A Small Helical Binder on a Bacterial Rhodanese Domain

The surface we looked at has two characters. On one side, arginines and a glutamate make a charged rim beside a glycine-bearing loop. On the other, a valine-bearing strand gives way to a helix whose exposed face is mostly small alanines. The target was a bacterial rhodanese domain, a fold best known for sulfur transfer, and the binder was a 70-residue helical protein that covered both sides at once.

Target sequence: MVARKTIDELLAQARAGLVRVGPHEARDAIRGGALLIDIRSESQRAADGIVPDAIWFARNVLEWRCDPSCEARDDRVGGLERRLIVMCDAGYQSSLGAATLQQLGFASATDLVGGFQAWRAAGLQVAALVETSETR

Starting binder sequence: QSVKEQLLELARKQGLDVSAVEKIVDKVQANPKLNEKEKLYEIMERLFMFRSRNGVSDYTELVSIIESNQ

Folding the sequences together gives this model.
């Protein structure tokens, strides 16, 4: 019989392979060519705003938008060597997402400690979500 | 003043259960698998969740405390 794991154990397992970054580390990494991927819901983005330099893939499609083998892949992701930084709202779901991206071959994938909430609380740039035909 | 003392003082200021905050900080600080930076990060994230459940949505001072102690 296989013993179950708690969510804390799954998070610890996912994080064991991650070099997680705080808000200012993430900003510096983005300036150096890393890609910040916002995986929050549309409603969270509408309510709280966005990080202007991030691209958006909702959590439920993240892997398909990144995987080089998928027709749905977004070319902005770049190659497997690209540093991807996953940002959720508070830094939990993004750790699971980042670990999965490493399994897809993005060896440097990681996530943002404290998510969007920590980014905003650190005083880093945010913007209102602007509804245009180009924001998809 | 230690990061723990700063966090407990903030909890008092914001009307949070100080004993509950202390238990969270102590549990993370006791984890031998985390280095000091990782302990600060995990404390911040656990306190985000605790504060959200208790109706405190302003994280500015919490993040400032964590960043100043790295």
């Amino acid at each position: 019989m296989v013993a179950r794991k708690t969510i804390d154990e799954l998070l610890a397992q996912a994080r064991a392979g991650l070099v997680r970054v705080g808000p200012h580390e993430a900003r510096d990494a983005i300036r150096g060519g890393a890609l910040l991927i916002d995986i929050r819901s549309e409603s969270q983005r509408a309510a709280d705003g966005i990080v202007p330099d991030a691209i958006w893939f909702a959590r439920n499609v993240l892997e398909w938008r990144c995987d080089p083998s998928c027709e749905a892949r977004d070319d902005r992701v770049g190659g497997l060597e690209r540093r991807l930084i996953v940002m959720c709202d508070a830094g939990y779901q993004s750790s699971l997402g980042a670990a999965t991206l490493q399994q897809l071959g993005f060896a440097s994938a990681t996530d943002l400690v404290g998510g969007f909430q920590a980014w905003r609380a650190a005083g880093l740039q945010v913007a209102a979500l602007v509804e245009t035909s180009e924001t998809r | 003043q230690s990061v723990k003392e700063q966090l407990l003082e903030l909890a008092r200021k914001q009307g949070l259960d100080v004993s509950a905050v202390e238990k969270i900080v102590d549990k993370v600080q006791a984890n031998p698998k985390l280095n000091e930076k990782e302990k600060l990060y995990e404390i911040m994230e656990r306190l985000f969740m605790f504060r959200s459940r208790n109706g405190v949505s302003d994280y500015t001072e919490l993040v400032s405390i964590i960043e100043s102690n790295q």

Most of the starting contacts came from the binder's third helix, which ran past target residues Arg15, Arg20, Glu25, Tyr92, Val113 and Gly114. The fourth helix lay against Ala121 and Ala122 and reached His24. Structures and outcomes alike were computed, not measured, so every effect on binding described here is a model's prediction and not a laboratory finding. Each variant was compared with the best design so far.

The first variant carried two substitutions, Glu45Asp and Glu67Arg. Binder Glu45, on the third helix, formed salt bridges with target Arg15 and Arg20, packed against Gly91, Tyr92, Val113 and Gly114, and hydrogen-bonded to the backbone of Gly114; its own backbone bonded to Tyr92. Glu67, on the fourth helix, hydrogen-bonded to His24. The predicted outcome for binding was a large decline, and the starting design stayed in place. The model gave no trustworthy placement for the pair, so there were no new contacts to read. Aspartate keeps the charge on a shorter side chain, which may not have reached as well, but the arginine may equally have been to blame.

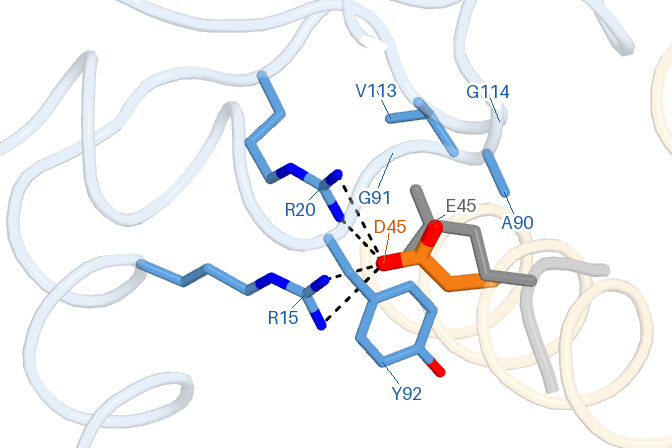
Close-up of Glu45Asp with target residues Arg15, Arg20, Gly91, Tyr92, Val113 and Gly114; the old side chain is gray, the new one orange and the target blue. In every panel, a dashed line is a polar contact in that particular model; the text counts only contacts that most of the models share.

Next came Arg46Lys, also on the third helix. Arg46 made a salt bridge with target Asp8, while its backbone hydrogen-bonded to Tyr92. Predicted affinity after the substitution stood above that of the best design so far, and Lys46 was carried forward. The backbone bond to Tyr92 remained, the bridge to Asp8 was gone, and Val63 of the binder now also touched Ala118. The bridge was apparently dispensable, though the contacts do not really explain the gain.

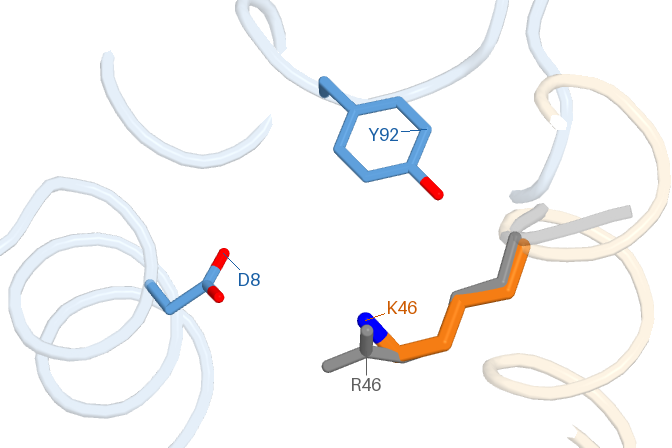
Close-up of Arg46Lys with target residues Asp8 and Tyr92.

The third helix was changed again with Phe48Ile. The phenylalanine ring lay over target Gly114, Gln117 and Ala118. Set against the best design so far, the mutant was predicted to be better, and Ile48 was kept. It touched only Ala118, so fewer contacts came with a better prediction. A smaller greasy side chain may simply suit a small alanine.

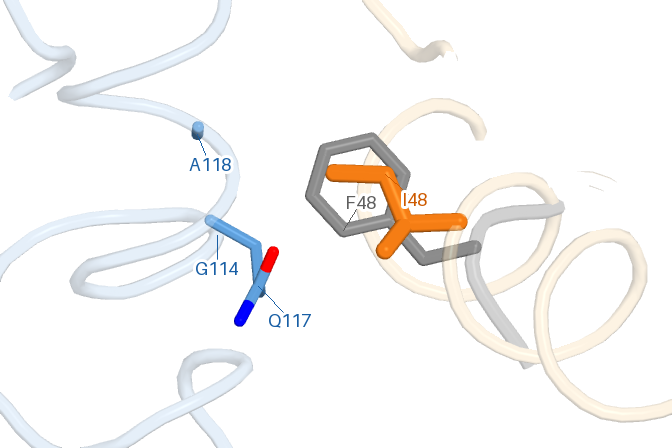
Close-up of Phe48Ile with target residues Gly114, Gln117 and Ala118.

A change was then made at the charged rim: Lys37Asp. Lys37 formed a salt bridge with target Glu25. The predicted outcome for binding was a decline, and Lys37 stayed. Asp37 held no lasting contact with the target, and the binder's Tyr41 lost its touch on Val21. The likely reason is charge, since an acid facing Glu25 would be repelled where a lysine was attracted.

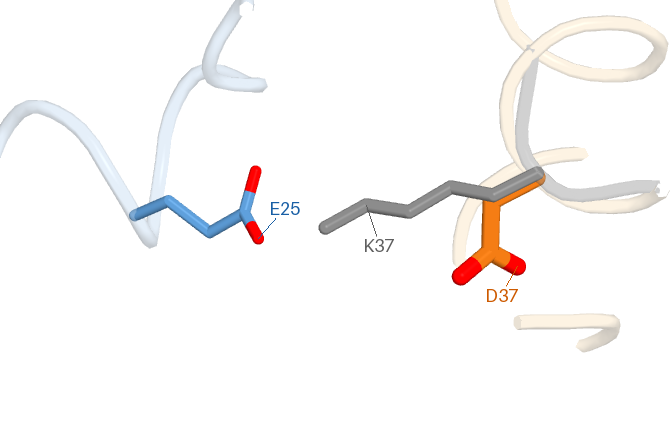
Close-up of Lys37Asp with target residue Glu25.

Position 45 came up again, this time alone, as Glu45Lys. The glutamate still bridged Arg15 and Arg20, packed on Gly91, Tyr92, Val113 and Gly114, and bonded to the backbone of Gly114. Predicted affinity after the substitution stood far below that of the best design so far, so Glu45 remained. The modelled complex was too uncertain to show where Lys45 went. A positive charge placed against two arginines probably explains much of the loss.

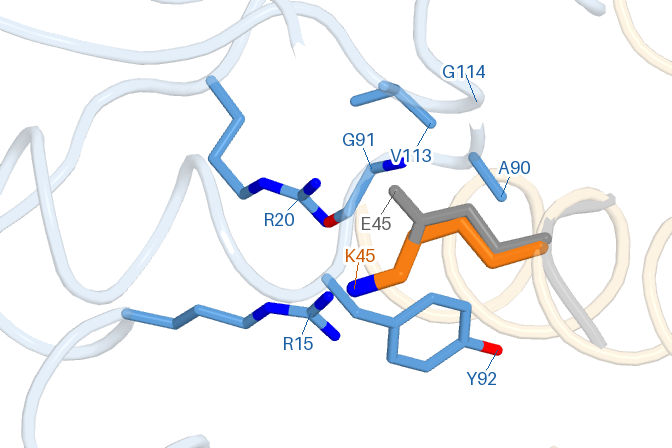
Close-up of Glu45Lys, laid onto the earlier design's pose, with target residues Arg15, Arg20, Gly91, Tyr92, Val113 and Gly114.

Two substitutions followed together, Ile48Leu and Thr60Asp. Ile48 packed on target Ala118, and Thr60, on the fourth helix, made only slight contact with Ala121. Mutant against reference, the prediction was far worse, and neither change was kept. Leu48 still sat on Ala118, and Asp60 gained a backbone-to-backbone hydrogen bond with Ala121. Elsewhere, Lys46 lost its backbone bond to Tyr92 and Val63 lost Ala118. These losses fit a disturbed interface, but they do not say which substitution caused it.

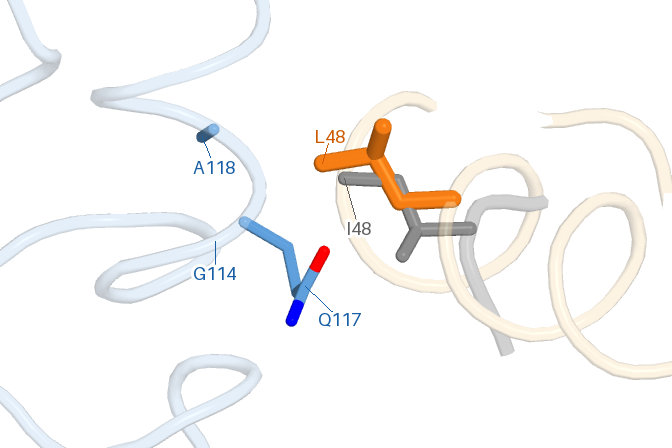
Close-up of Ile48Leu with target residues Gly114, Gln117 and Ala118.

Another pair combined Glu38Gln and Tyr41Gly. Glu38 had no steady contact with the target. Tyr41 was busy: it packed on Val21, Gly22 and Val113, and hydrogen-bonded to Glu25 and to the backbone of Gly22. The predicted outcome for binding was an improvement, and both substitutions were carried forward. Gln38 still touched nothing steadily, and Gly41 only grazed Val113. In exchange, the binder's Glu42 formed a salt bridge with Arg15, and Met44 added Ala118 to its contacts. Those gains may have repaid the loss of the tyrosine, but the two substitutions were never separated, so neither can claim the credit.

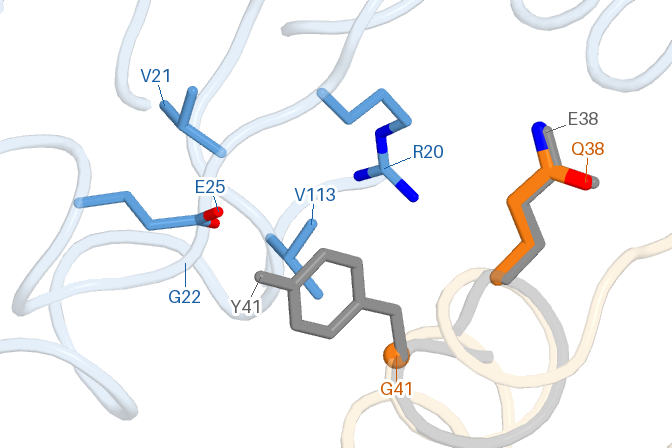
Close-up of Tyr41Gly and Glu38Gln with target residues Arg20, Val21, Gly22, Glu25 and Val113.

In the loop before the fourth helix, the next variant was Tyr59Leu. Tyr59 packed on target Gln117. Predicted affinity after this substitution stood about level with that of the best design so far, and the tyrosine was retained. Leu59 packed on the same glutamine. An aromatic ring seems not to be essential here, as a greasy aliphatic side chain covered the same spot.

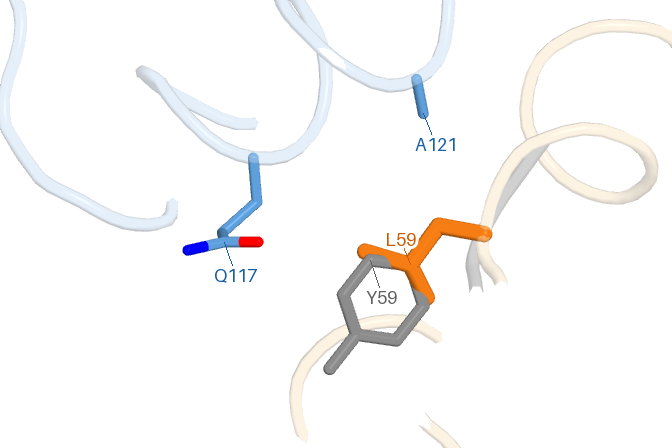
Close-up of Tyr59Leu with target residues Gln117 and Ala121.

Then two neighbors on the third helix changed together, Met44Ala and Glu45Gln. Met44 packed on target Val113 and Ala118, while Glu45 held its bridges to Arg15 and Arg20 along with its packing and its bond to the Gly114 backbone. Against the best design so far, the mutant was predicted to be far worse, and both original residues stayed. No reliable arrangement emerged from the modelling. Alanine offers less greasy surface and glutamine has no charge for the arginines, so either change could have hurt.

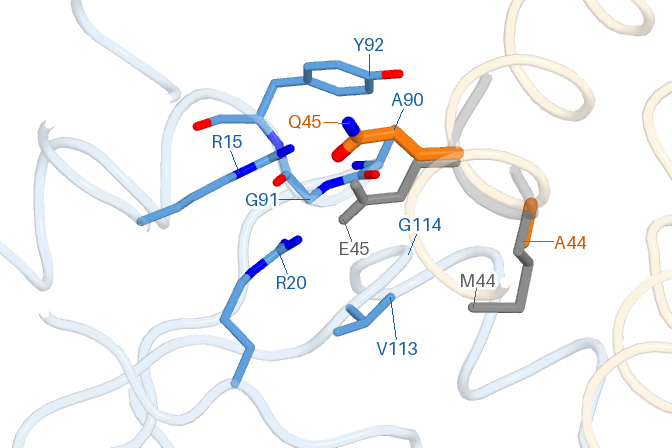
Close-up of Glu45Gln and Met44Ala, laid onto the earlier design's pose, with target residues Arg15, Arg20, Gly91, Tyr92, Val113 and Gly114.

On the fourth helix, the change was Val63Ile. Val63 packed on target Ala118, Ala121 and Ala122. The predicted outcome for binding was a decline, and valine was kept. Ile63 touched the same three alanines, so the contact list does not explain the result. One possibility is that the slightly larger side chain was a poorer fit.

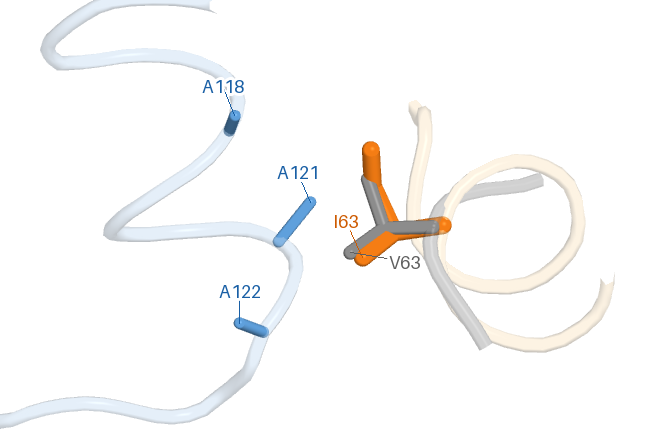
Close-up of Val63Ile with target residues Ala118, Ala121 and Ala122.

The same helix was involved in the next pair, Ile48Tyr and Val63Glu. Ile48 rested on target Ala118, and Val63 on Ala118, Ala121 and Ala122. Predicted affinity with both substitutions stood far below that of the best design so far, and neither was adopted. The model could not place the altered binder with any assurance. Glutamate would bring a charge to a patch of alanines, which is a likely handicap, though the bulky tyrosine may have contributed.

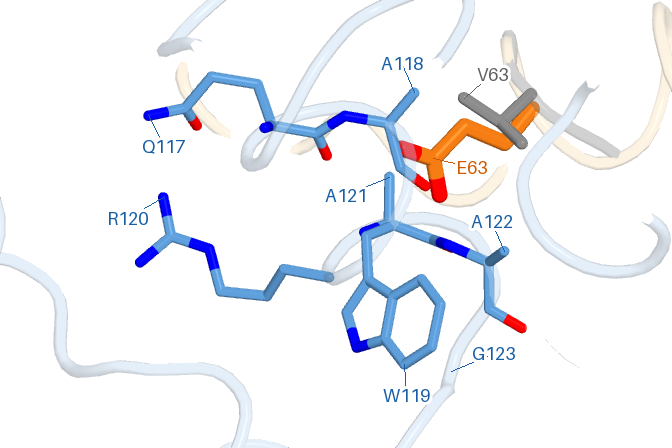
Close-up of Val63Glu, laid onto the earlier design's pose, with target residues Gln117, Ala118, Ala121 and Ala122.

Back on the third helix came Glu42Lys. Glu42 formed a salt bridge with target Arg15. Mutant against reference, the prediction was worse, and Glu42 stayed. Lys42 found no steady partner on the target. The simplest inference is again one of charge: lysine cannot pair with an arginine and would tend to repel it.

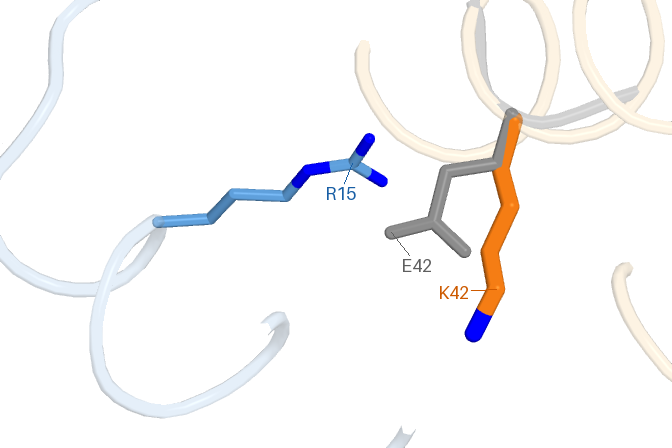
Close-up of Glu42Lys with target residue Arg15.

Met44Thr and Thr60Tyr were made together. Met44 packed on target Val113 and Ala118, and Thr60 lightly brushed Ala121. The predicted outcome for binding was a large decline, and both substitutions were dropped. The resulting complex was not modelled well enough to list contacts. Threonine is shorter and more polar than methionine, a plausible weakness against valine and alanine, but the tyrosine's share is unknown.

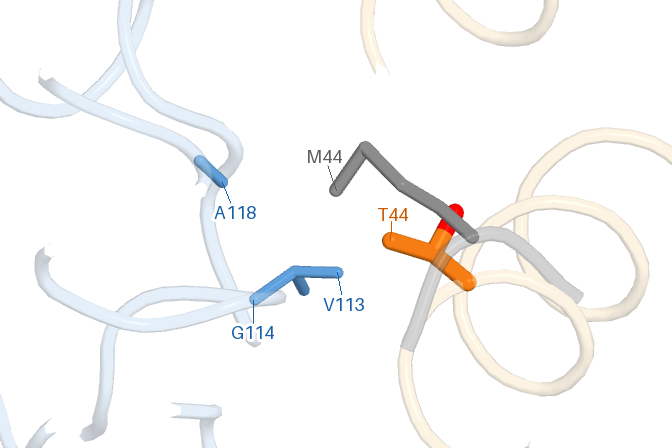
Close-up of Met44Thr with target residues Val113, Gly114 and Ala118.

Another pair was Lys37Glu with Glu45Ala. Lys37 bridged target Glu25. Glu45 bridged Arg15 and Arg20, packed around Gly91, Tyr92, Val113 and Gly114, and bonded to the Gly114 backbone. Predicted affinity after the two substitutions stood far below that of the best design so far, which was left unchanged. The binder's position was again unclear. Glu37 would put like charges together, and Ala45 would remove the arginines' partner, so both may have counted.

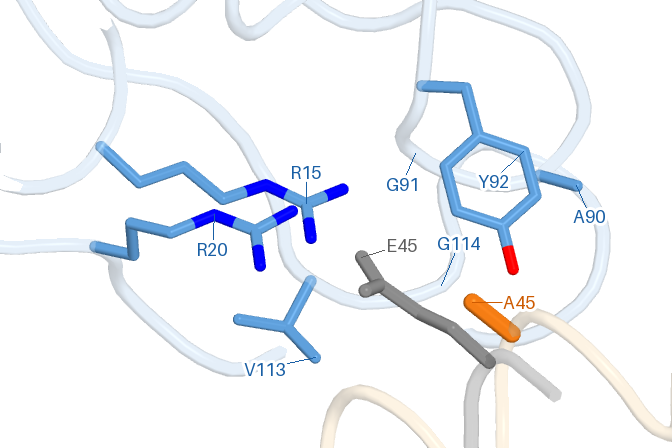
Close-up of Glu45Ala with target residues Arg15, Arg20, Gly91, Tyr92, Val113 and Gly114.

Position 67 was then changed alone, as Glu67Phe. Glu67 hydrogen-bonded to target His24. Against the best design so far, the mutant was predicted to be worse, and the glutamate remained. Phe67 packed on Pro23 instead. That greasy contact apparently did not make up for the lost hydrogen bond.

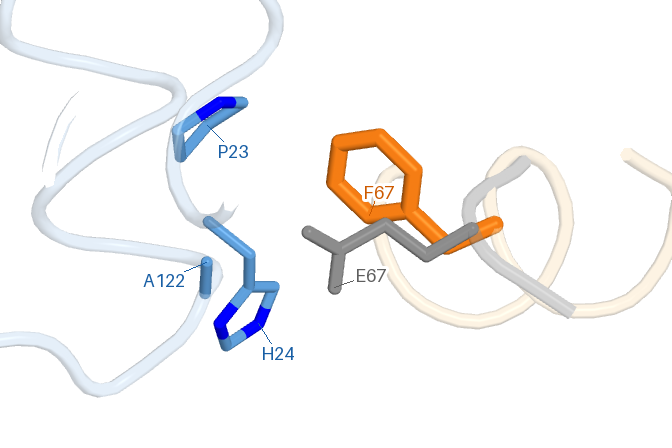
Close-up of Glu67Phe with target residues Pro23, His24 and Ala122.

Met44 was next replaced by itself, in Met44Arg. The methionine lay on target Val113 and Ala118. The predicted outcome for binding was a large decline, and Met44 stayed. Arg44 could not be located with confidence. A charged side chain in place of a greasy one, facing valine and alanine, is the probable cause.

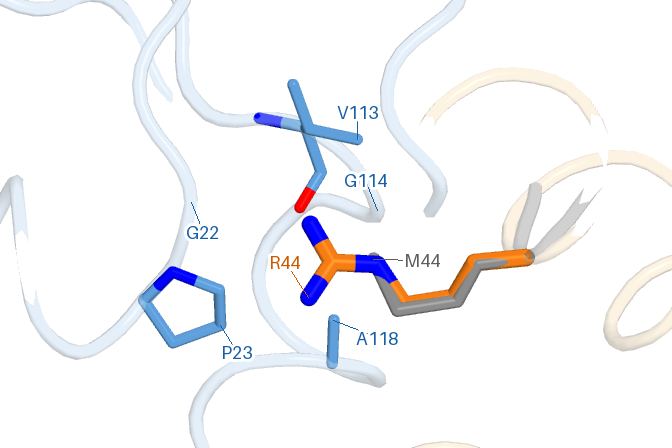
Close-up of Met44Arg, laid onto the earlier design's pose, with target residues Gly22, Pro23, Val113, Gly114 and Ala118.

A further pair was Gln38Glu, which restored the starting residue, and Tyr59Phe. Gln38 made no lasting contact, and Tyr59 packed on target Gln117. Predicted affinity after both stood below that of the best design so far, so neither was kept. Glu38 still touched nothing steadily, and Phe59 still covered Gln117. The contacts offer no explanation, and the two effects cannot be separated.

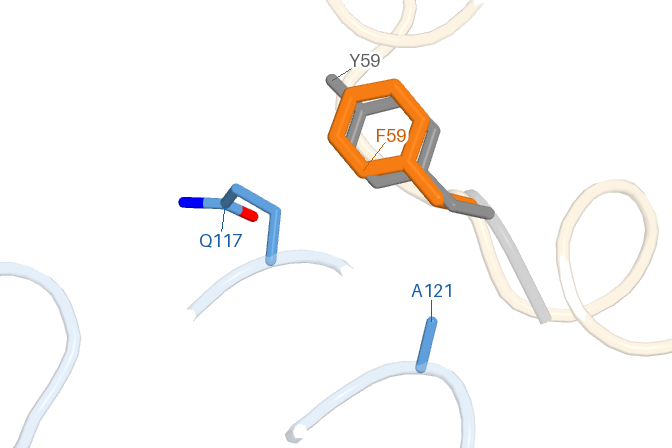
Close-up of Tyr59Phe with target residues Gln117 and Ala121.

At position 63 there was also Val63Ala. The valine spanned target Ala118, Ala121 and Ala122. Mutant against reference, the prediction was worse, and Val63 was retained. Ala63 reached only Ala121, and the binder's Met44 lost Val113. The smaller side chain probably left the alanine patch less well covered.

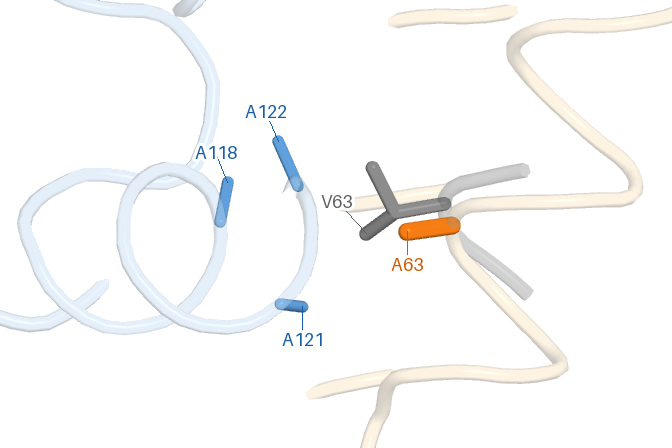
Close-up of Val63Ala with target residues Ala118, Ala121 and Ala122.

The overall best design was therefore the one carrying Glu38Gln, Tyr41Gly, Arg46Lys and Phe48Ile. It was predicted to be far better than the starting binder, with a confidently modelled interface.

Final binder sequence: QSVKEQLLELARKQGLDVSAVEKIVDKVQANPKLNEKQKLGEIMEKLIMFRSRNGVSDYTELVSIIESNQ

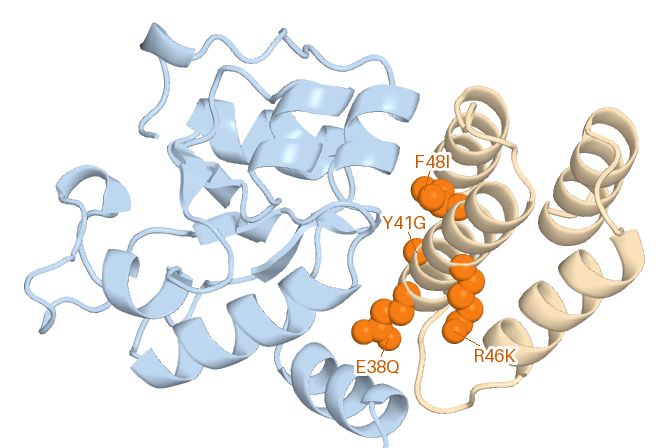
The whole final complex, with the target pale blue, the binder pale orange, and the side chains that differ from the start shown as orange spheres.

What, then, does this target want from a binder? The predictions favor a glutamate at binder position 45, facing Arg15 and Arg20. Lysine alone was predicted to be far worse there, and aspartate, glutamine and alanine fared just as badly, though each came with a second substitution. Around it, they favor an acid at 42 for Arg15 and a base at 37 for Glu25; reversing either charge alone was predicted to hurt. They also favor keeping Glu67 for its bond to His24.

Against Val113 and the alanines, the predictions favor greasy side chains of the right size. Methionine suited position 44, where arginine alone did great predicted harm. Valine suited 63, where both isoleucine and alanine were predicted to be worse. Isoleucine at 48 was preferred to phenylalanine, while leucine and tyrosine there were tested only in poor pairs. Position 59 looked more forgiving, since leucine matched tyrosine. Lysine at 46 was favored even without the bridge to Asp8, and Gly41 with Gln38 was favored as a pair. The things to avoid are positive charge facing the arginines, negative charge facing Glu25, and charge set against the valine and alanines. Counting contacts is not enough either: two of the improvements came as a large side chain gave up much of its hold on the target.